Target, a phage tail assembly protein from Acinetobacter (possibly a single domain of it): MTVAELPEYIVECAEGYKISLNKPITIDSASVQVLTMREPTVQDMLVAEMQAKGQSEANQEIAMFANLCSVAPDNIKGATLKDYRRIQEAFKLFTA

Starting antibody Fv: VH: QVQLVQSGAEVKKPGSSVKVSCKASGGSFRRLILSWVRQAPGQGLEWMGSIFPLFKIINYAQKFQGRVTITADESTSTAYMELSSLRSEDTAVYYCARLEISGYRHWGQGTLVTVSS VL: DIQMTQSPSSVSASVGDRVTITCRASQGVSSYLNWYQQKPGKAPKLLIYAASKLQSGVPSRFSGSGSGTDFTLTISSLQPEDFATYYCQQNRYLVTFGQGTKVEIK

A model of the two together, with the target as the first chain:
């Protein structure tokens, strides 16, 4: 495995991956530039599906990312589209 | 209300492969978490694996790793389970079922696969 | 993989009897444990989810208890329609079913 497999904004850690955002987001009135995403489980998939019942696929994905990063869905919704794609890229590393 | 309809019964020779389909209707296919569970005659339920199309995640039971392939075709709302290198002990009813936080409430009708010489 | 072991493998009981089936997980599964009833030729039917929550439409004579590694399904007063095989299933670490418990009516 080579270092070149990870984008520069993603760093592996004990919990999973740390994601550096291009623009910080607000969490509980704090400015946050780095999210930590833990490895998803089957239970995480089930919880996200339940939380987004009656909502869009986008909201189900947002609920998943919020749970894995230990933040609220509105915090993820506050990310720029560019930064949302960084979060998606980190998630894909668990599905390779 | 999600409905799961599976392909018909199959008879196969040892060493061959079988591919069973499961068509989902009444919901958003990509949002479903679909599992394959088999049951040999007179035996218990055995989970083979699950597919989560929205997240592009596939999980396999250790016993079937390397022999089972689970896929999905979003354009037809159909999941597939292919089991290779068939043996007589693979004779079973194969179910697809939707996994929810409350467990498996929705099951396909089952597909009998018979492996014989 | 988590092993799920049910006891007993079978039980023969009379209508009105209290029937208790146990399920033991090889690792803690918290409350992520479900119980199913299966009759011959049919797909399993969910009875209990999250260890103790009764599925809609299931008679109140069915109850579930336990957490962690030890779980119990209880039928408080066995009815003729309760002849079936019962399975526990965990979904904390992938998915695993118990081997089943056959309940026969005398």
């Amino acid at each position: 495995m080579t270092v070149a497999e990870l984008p520069e904004y993603i760093v592996e850690c004990a919990e999973g991956y740390k994601i550096s955002l291009n623009k910080p987001i607000t969490i509980d009135s704090a400015s946050v530039q780095v999210l930590t995403m833990r490895e998803p489980t089957v239970q995480d998939m089930l919880v996200a599906e339940m939380q987004a019942k009656g909502q869009s696929e986008a909201n189900q994905e947002i609920a998943m990312f919020a749970n894995l990063c230990s933040v609220a869905p509105d915090n993820i919704k506050g990310a720029t589209l560019k930064d949302y794609r960084r979060i998606q890229e980190a998630f894909k590393l668990f599905t390779a | 209300q999600v409905q799961l309809v599976q392909s018909g019964a199959e008879v196969k020779k040892p060493g061959s492969s079988v591919k069973v389909s499961c068509k989902a209707s009444g919901g958003s296919f990509r949002r479903l978490i679909l599992s394959w569970v088999r049951q040999a005659p007179g035996q218990g339920l055995e989970w083979m694996g699950s597919i989560f199309p929205l997240f592009k995640i596939i999980n396999y039971a250790q016993k079937f790793q390397g022999r089972v392939t689970i896929t999905a075709d979003e354009s037809t709302s159909t999941a597939y389970m292919e089991l290779s290198s068939l043996r007589s002990e693979d004779t079973a009813v194969y179910y697809c079922a939707r996994l929810e936080i409350s467990g498996y409430r929705h099951w396909g009708q089952g597909t009998l696969v018979t492996v014989s010489s | 993989d988590i092993q799920m072991t049910q006891s007993p493998s079978s039980v023969s009981a009379s209508v009105g009897d209290r029937v208790t089936i146990t399920c033991r997980a090889s690792q803690g599964v918290s409350s992520y444990l479900n119980w199913y009833q299966q009759k011959p030729g049919k797909a399993p039917k969910l009875l209990i989810y999250a260890a103790s929550k009764l599925q809609s439409g299931v008679p109140s004579r069915f109850s579930g208890s336990g957490s962690g590694t030890d779980f119990t399904l209880t039928i408080s007063s066995l009815q003729p329609e309760d002849f079936a095989t019962y399975y526990c299933q965990q979904n904390r670490y992938l998915v695993t079913f118990g081997q089943g418990t056959k309940v026969e009516i005398k």

The site is largely helical, mixing nonpolar residues (M45, L46, M64, F91) with acidic ones (E49, E57, E61). CDR-H2 initially lies against M45 and its surroundings, CDR-H3 meets L46 and E49, CDR-H1 reaches E57, and CDR-L1 rests on Q43. Binder residues are labelled VH or VL, and unlabelled residues belong to the target. Numbering is sequential along each chain. All structures and binding effects here are computed predictions, with no experimental measurement behind them.

The first candidate, VH R31L with VH F55K, comes out far behind the starting design in the prediction. Originally, VH R31 hydrogen-bonds to Q60 and the backbone of A52 and Q55, while VH F55 sits against M45, E61, M64 and F91. The mutant cannot be placed reliably on the target. Losing the hydrogen bonds or putting a charge in a mostly nonpolar patch could each be responsible.

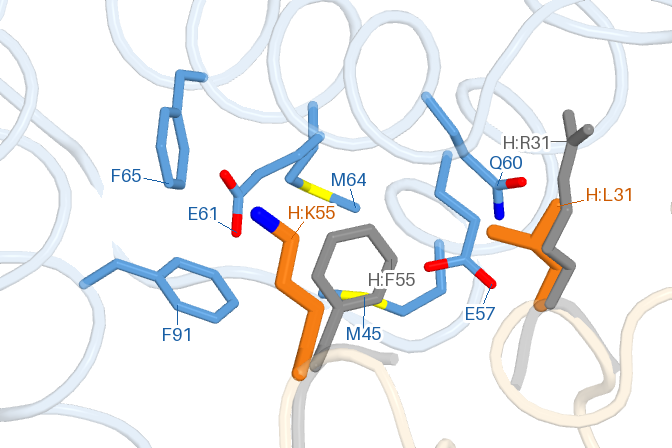
VH R31L and VH F55K overlaid on the earlier pose near E57, Q60, M64 and F91, with old side chains gray, new ones orange and target residues blue. These views use one predicted model apiece and draw its polar contacts as dashes; the discussion ignores those that don't recur across predictions.

Combining VH R31A, VH F55Y and VH L99Q also leaves the design far behind. Alanine cannot reproduce the arginine's hydrogen bonds, and glutamine puts a polar group where VH L99 of CDR-H3 meets L46. With no dependable model of the complex, the blame cannot be apportioned.

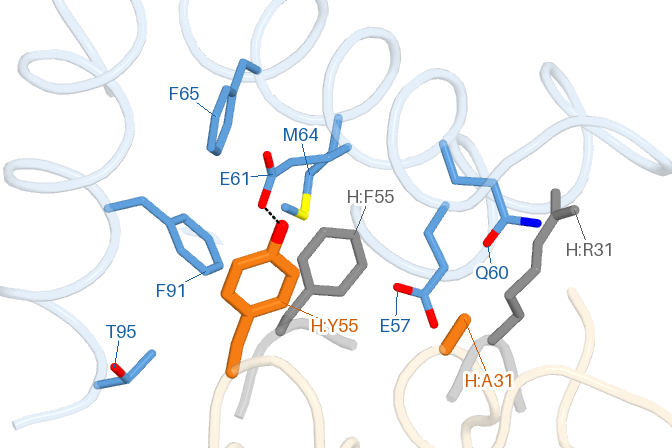
VH F55Y and VH R31A with E57, Q60, E61, M64 and F91.

VH F55R plus VH L99Y trails by a wide margin. The position of the Fv becomes uncertain. Both mutations alter nonpolar contacts, bringing charge toward M64 and F91 and a bulky ring toward L46, and either may be a poor fit.

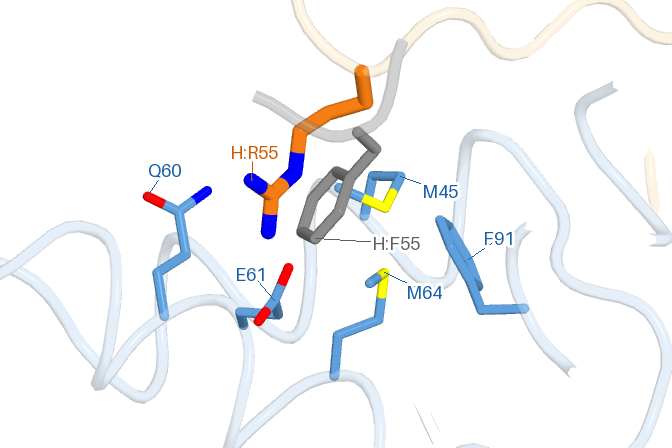
VH F55R with M45, Q60, E61, M64 and F91.

With VH S28D and VH I57F, the prediction stays about level. In CDR-H1, a serine that grazes E57 becomes an aspartate, placing like charges close together. In CDR-H2, the isoleucine's contacts with M45, F91 and T95 give way to a ring against P40 and M45. The effects may be small or may cancel, and neither mutation is kept.

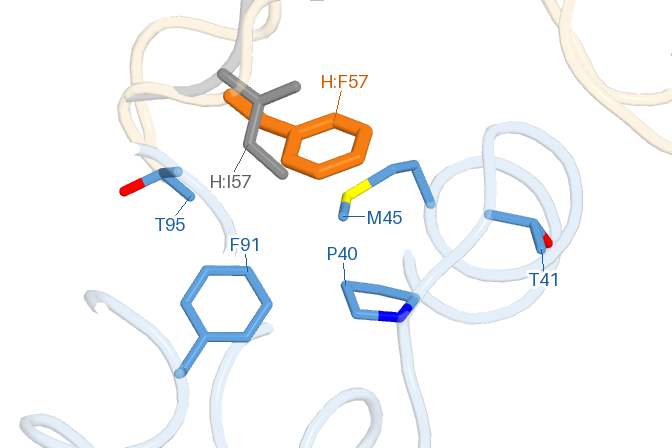
VH I57F with P40, T41, M45, F91 and T95.

Pairing VH F55Y with VL N91T makes no appreciable difference. Tyrosine retains the contacts with E61, M64 and F91, gives up M45 and hydrogen-bonds to the Q60 backbone. VL T91, like the asparagine before it, only brushes Q43 and L46. An aromatic exchange at VH 55 thus seems tolerable, which points to the other mutations in the earlier candidate carrying it. The starting sequence remains the working design.

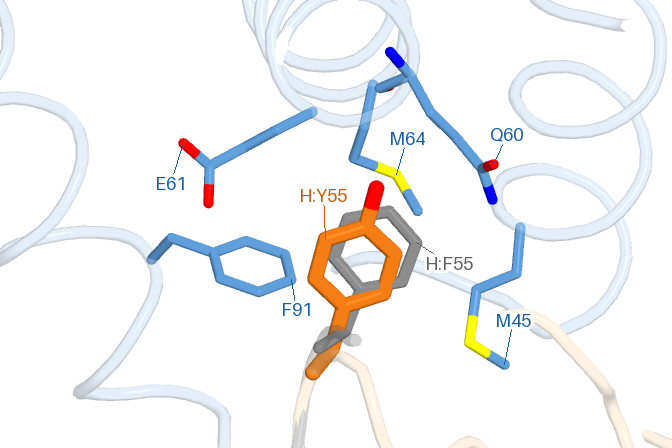
VH F55Y with M45, Q60, E61, M64 and F91.

VL Y32R, on its own, falls far behind. The CDR-L1 tyrosine lies against Q43, and with arginine there the model finds no convincing placement. A flat ring may support this edge of the interface in a way that a flexible, charged chain cannot.

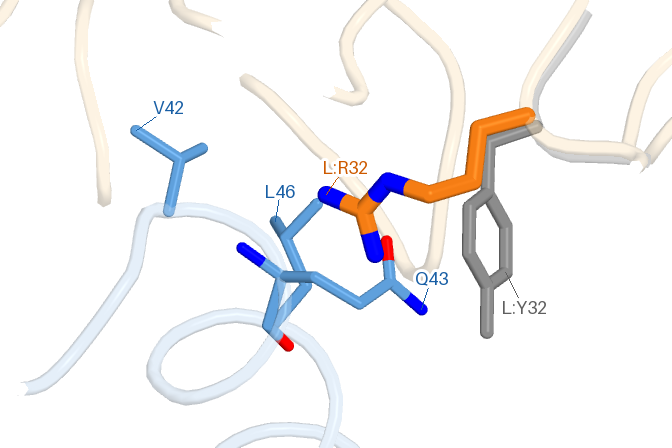
VL Y32R overlaid on the earlier pose beside V42, Q43 and L46.

The prediction is essentially unchanged by VH S28Q, which is not kept. Glutamine makes no lasting contact where serine skimmed E57, and VH I57 loses touch with T95. VH 28 appears to be peripheral.

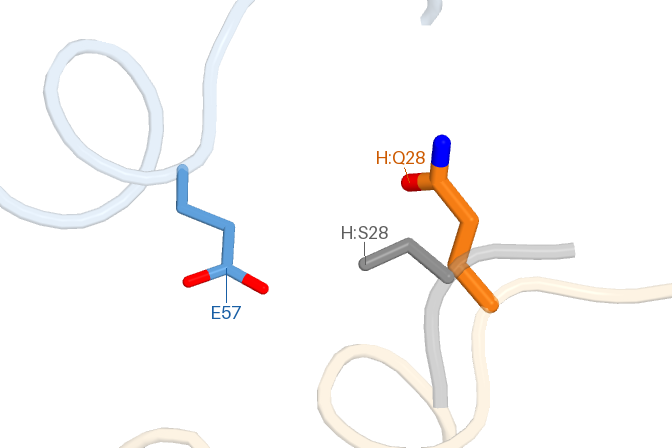
VH S28Q with E57.

VL Y93P comes out ahead and enters the working design. The CDR-L3 tyrosine has no persistent contact with the target, whereas proline rests against T41 and forms a main-chain hydrogen bond with V42. Nearby, VL N91 gains a main-chain hydrogen bond with Q43 and VL R92 settles against that residue, while VH F55 picks up Q60. Proline restricts backbone rotation, so it plausibly holds the loop in a shape that matches this stretch of the target.

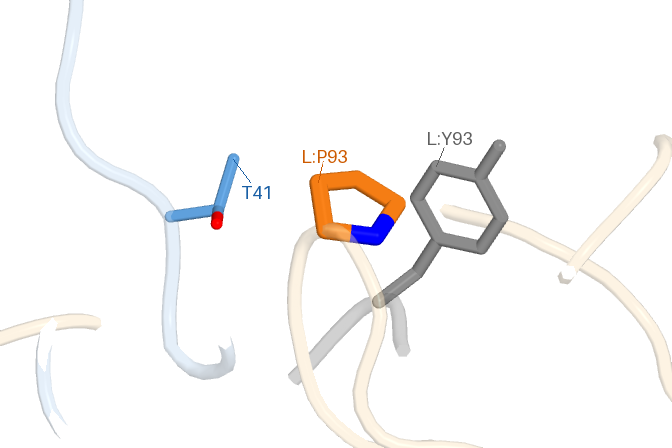
VL Y93P with T41.

Together, VH R31Y, VH F55Y and VH L99K land far behind the new working design. No trustworthy complex emerges. Since tyrosine at VH 55 was tolerated earlier, suspicion falls on the loss of the VH R31 hydrogen bonds or on a lysine facing nonpolar L46.

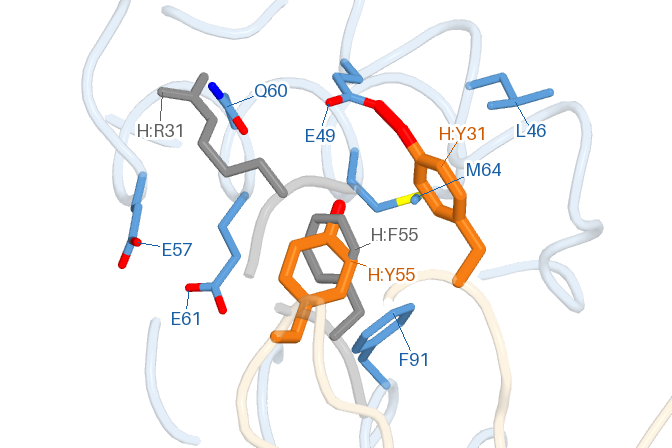
VH F55Y and VH R31Y with E49, E57, Q60, E61, M64 and F91.

The single mutation VH L99I puts the candidate far behind. The leucine's contact with L46 is replaced by an unresolved interface, even though size and hydrophobicity are conserved. Isoleucine branches closer to the backbone and may disturb the fit or the shape of CDR-H3, but the contacts alone do not explain so large an effect.

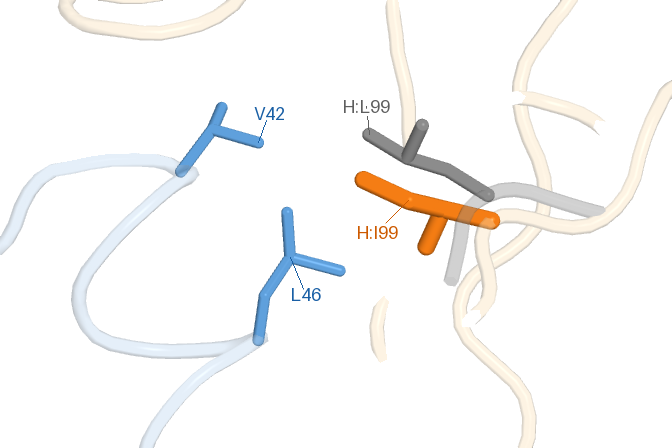
VH L99I overlaid on the earlier pose beside V42 and L46.

VH L54R with VH E100R moves far ahead in the prediction, and both are carried forward. In CDR-H2, leucine merely lies against E57 and Q60; arginine keeps the E57 contact and hydrogen-bonds to its backbone and to Q60. In CDR-H3, a glutamate that skims L46 becomes an arginine in a salt bridge with E49. VH I33 and VH F52 also gain contact with E49, and framework VH W47 with V42. Meanwhile, VH R30 stops lying against E57, and VH R31 loses its bonds to the A52 and Q55 backbone. Added positive charge probably suits this acidic surface, although the share of each mutation is unknown.

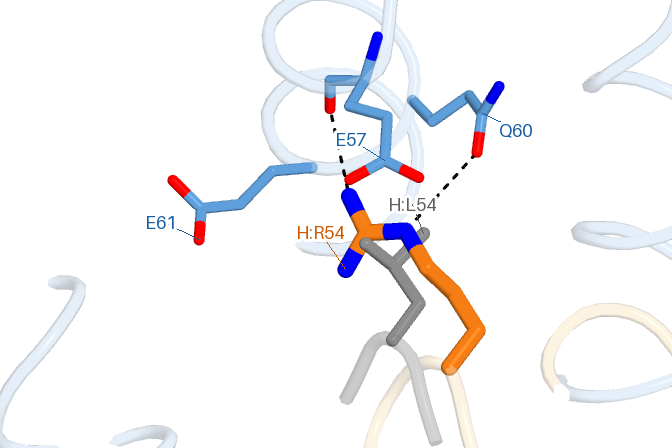
VH L54R with E57, Q60 and E61.

Introducing VH I101Y sets the design far back. The isoleucine sits on L46 at the CDR-H3 interface, and the tyrosine variant has no well-defined position on the target. The larger ring may simply lack room.

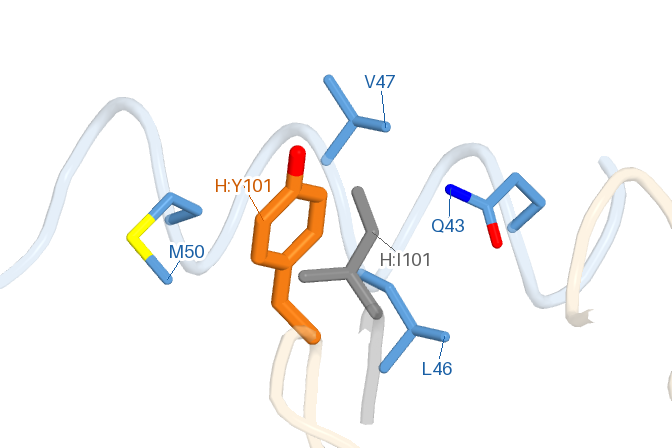
VH I101Y with Q43, L46, V47 and M50.

A candidate carrying VH F52H, VH F55V and VL V95L likewise finishes far behind. In the working design, VH F52 covers M45 and E49, VH F55 covers Q60, E61, M64 and F91, and VL V95 only grazes V42. The mutant's placement is unreliable. Replacing the phenylalanines with a more polar ring and a shorter chain is a likely cause, but no mutation is isolated.

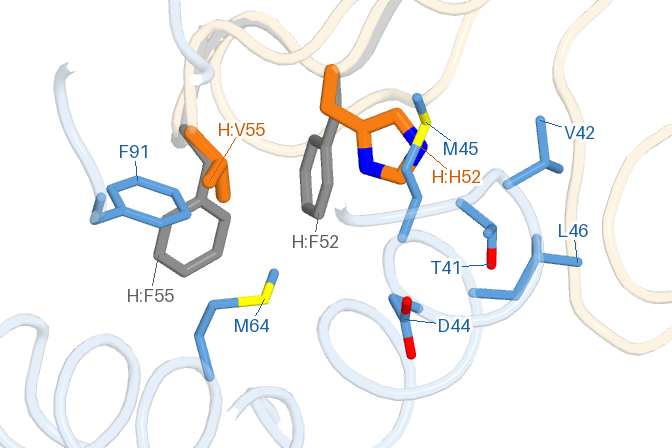
VH F55V and VH F52H overlaid on the earlier pose near M45, L46, M64 and F91.

VL N91S draws level with the working design and is not adopted. The asparagine by now rests on L46, whereas serine makes only glancing contact with V42, Q43 and L46. As the earlier threonine also suggests, this position seems to accept various small polar residues.

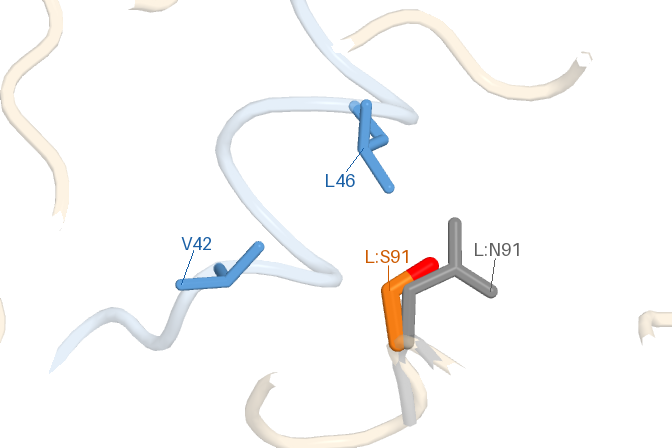
VL N91S with V42 and L46.

The prediction puts VH K56R, VL R92G and VL L94S ahead as a group, and all three join the working design. VH R56 repeats the lysine's contact with T95 and its main-chain hydrogen bond with A96. VL G92 trades the arginine's contacts with Q43 for a main-chain hydrogen bond to the same residue. VL S94 just brushes V42, where leucine lay against T41 and V42. Hydrogen bonds from VH N59 to V42 and from VL P93 to Q43 disappear. Smaller side chains may let CDR-L3 settle more comfortably, but the contacts do not clearly account for the gain.

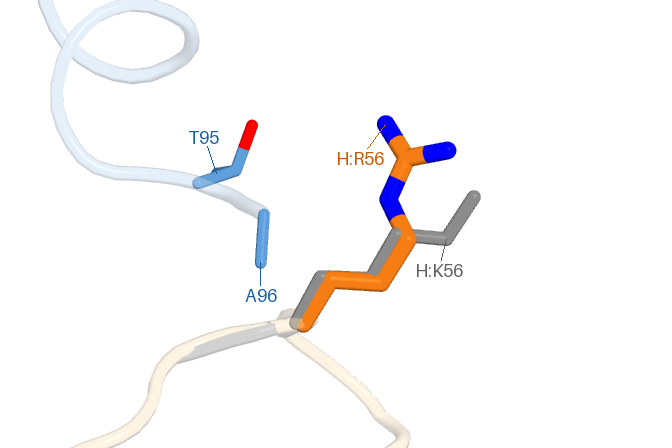
VH K56R with T95 and A96.

VH L99R comes out far behind. The leucine again gives up its place against L46, and the complex can no longer be modelled with confidence. Positive charge evidently does not help everywhere. Every candidate that alters VH 99 fares badly, including the isoleucine variant, which suggests a need for leucine's particular shape.

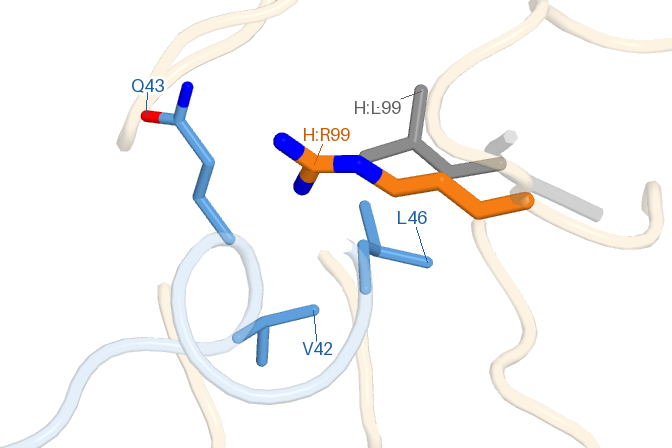
VH L99R with V42, Q43 and L46.

The best design overall carries VH L54R, K56R and E100R together with VL R92G, Y93P and L94S. It comes out far ahead of the start in the prediction, with a confidently modelled interface.

Final sequence: VH: QVQLVQSGAEVKKPGSSVKVSCKASGGSFRRLILSWVRQAPGQGLEWMGSIFPRFRIINYAQKFQGRVTITADESTSTAYMELSSLRSEDTAVYYCARLRISGYRHWGQGTLVTVSS VL: DIQMTQSPSSVSASVGDRVTITCRASQGVSSYLNWYQQKPGKAPKLLIYAASKLQSGVPSRFSGSGSGTDFTLTISSLQPEDFATYYCQQNGPSVTFGQGTKVEIK

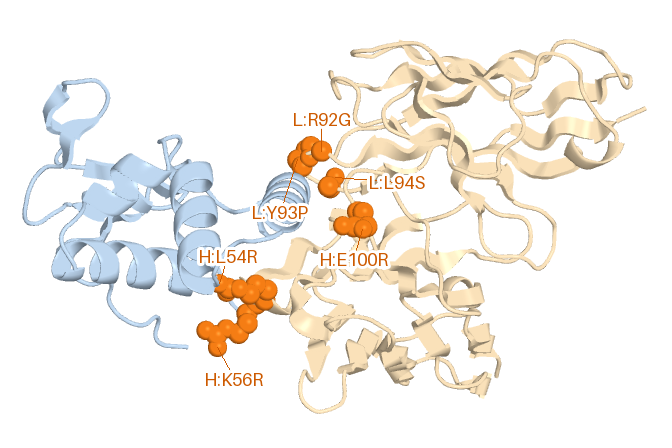
The final complex, with the target pale blue, the binder pale orange and side chains that differ from the start as orange spheres.

For this target, the predictions favor a nonpolar core bordered by arginines. At the core, they favor leucine at VH 99 and isoleucine at VH 101 against L46, with VH I33 and VH F52 over M45. An aromatic ring at VH 55, phenylalanine or apparently tyrosine, covers M64 and F91. Around this core, VH R30 and VH R54 form salt bridges with E57, and VH R98 and VH R100 with E49. In the light chain, the predictions favor tyrosine at VL 32 against Q43 and proline at VL 93, in a CDR-L3 loop that bonds through its backbone to V42 and Q43. VH 28 and VL 91 appear permissive.

The clearest changes to avoid are replacing VH L99, placing tyrosine at VH 101 and placing arginine at VL 32. Non-aromatic residues at VH 55 and substitutions at VH 31 occur only in candidates that fall far behind, but always alongside other mutations, so the case against them is less certain.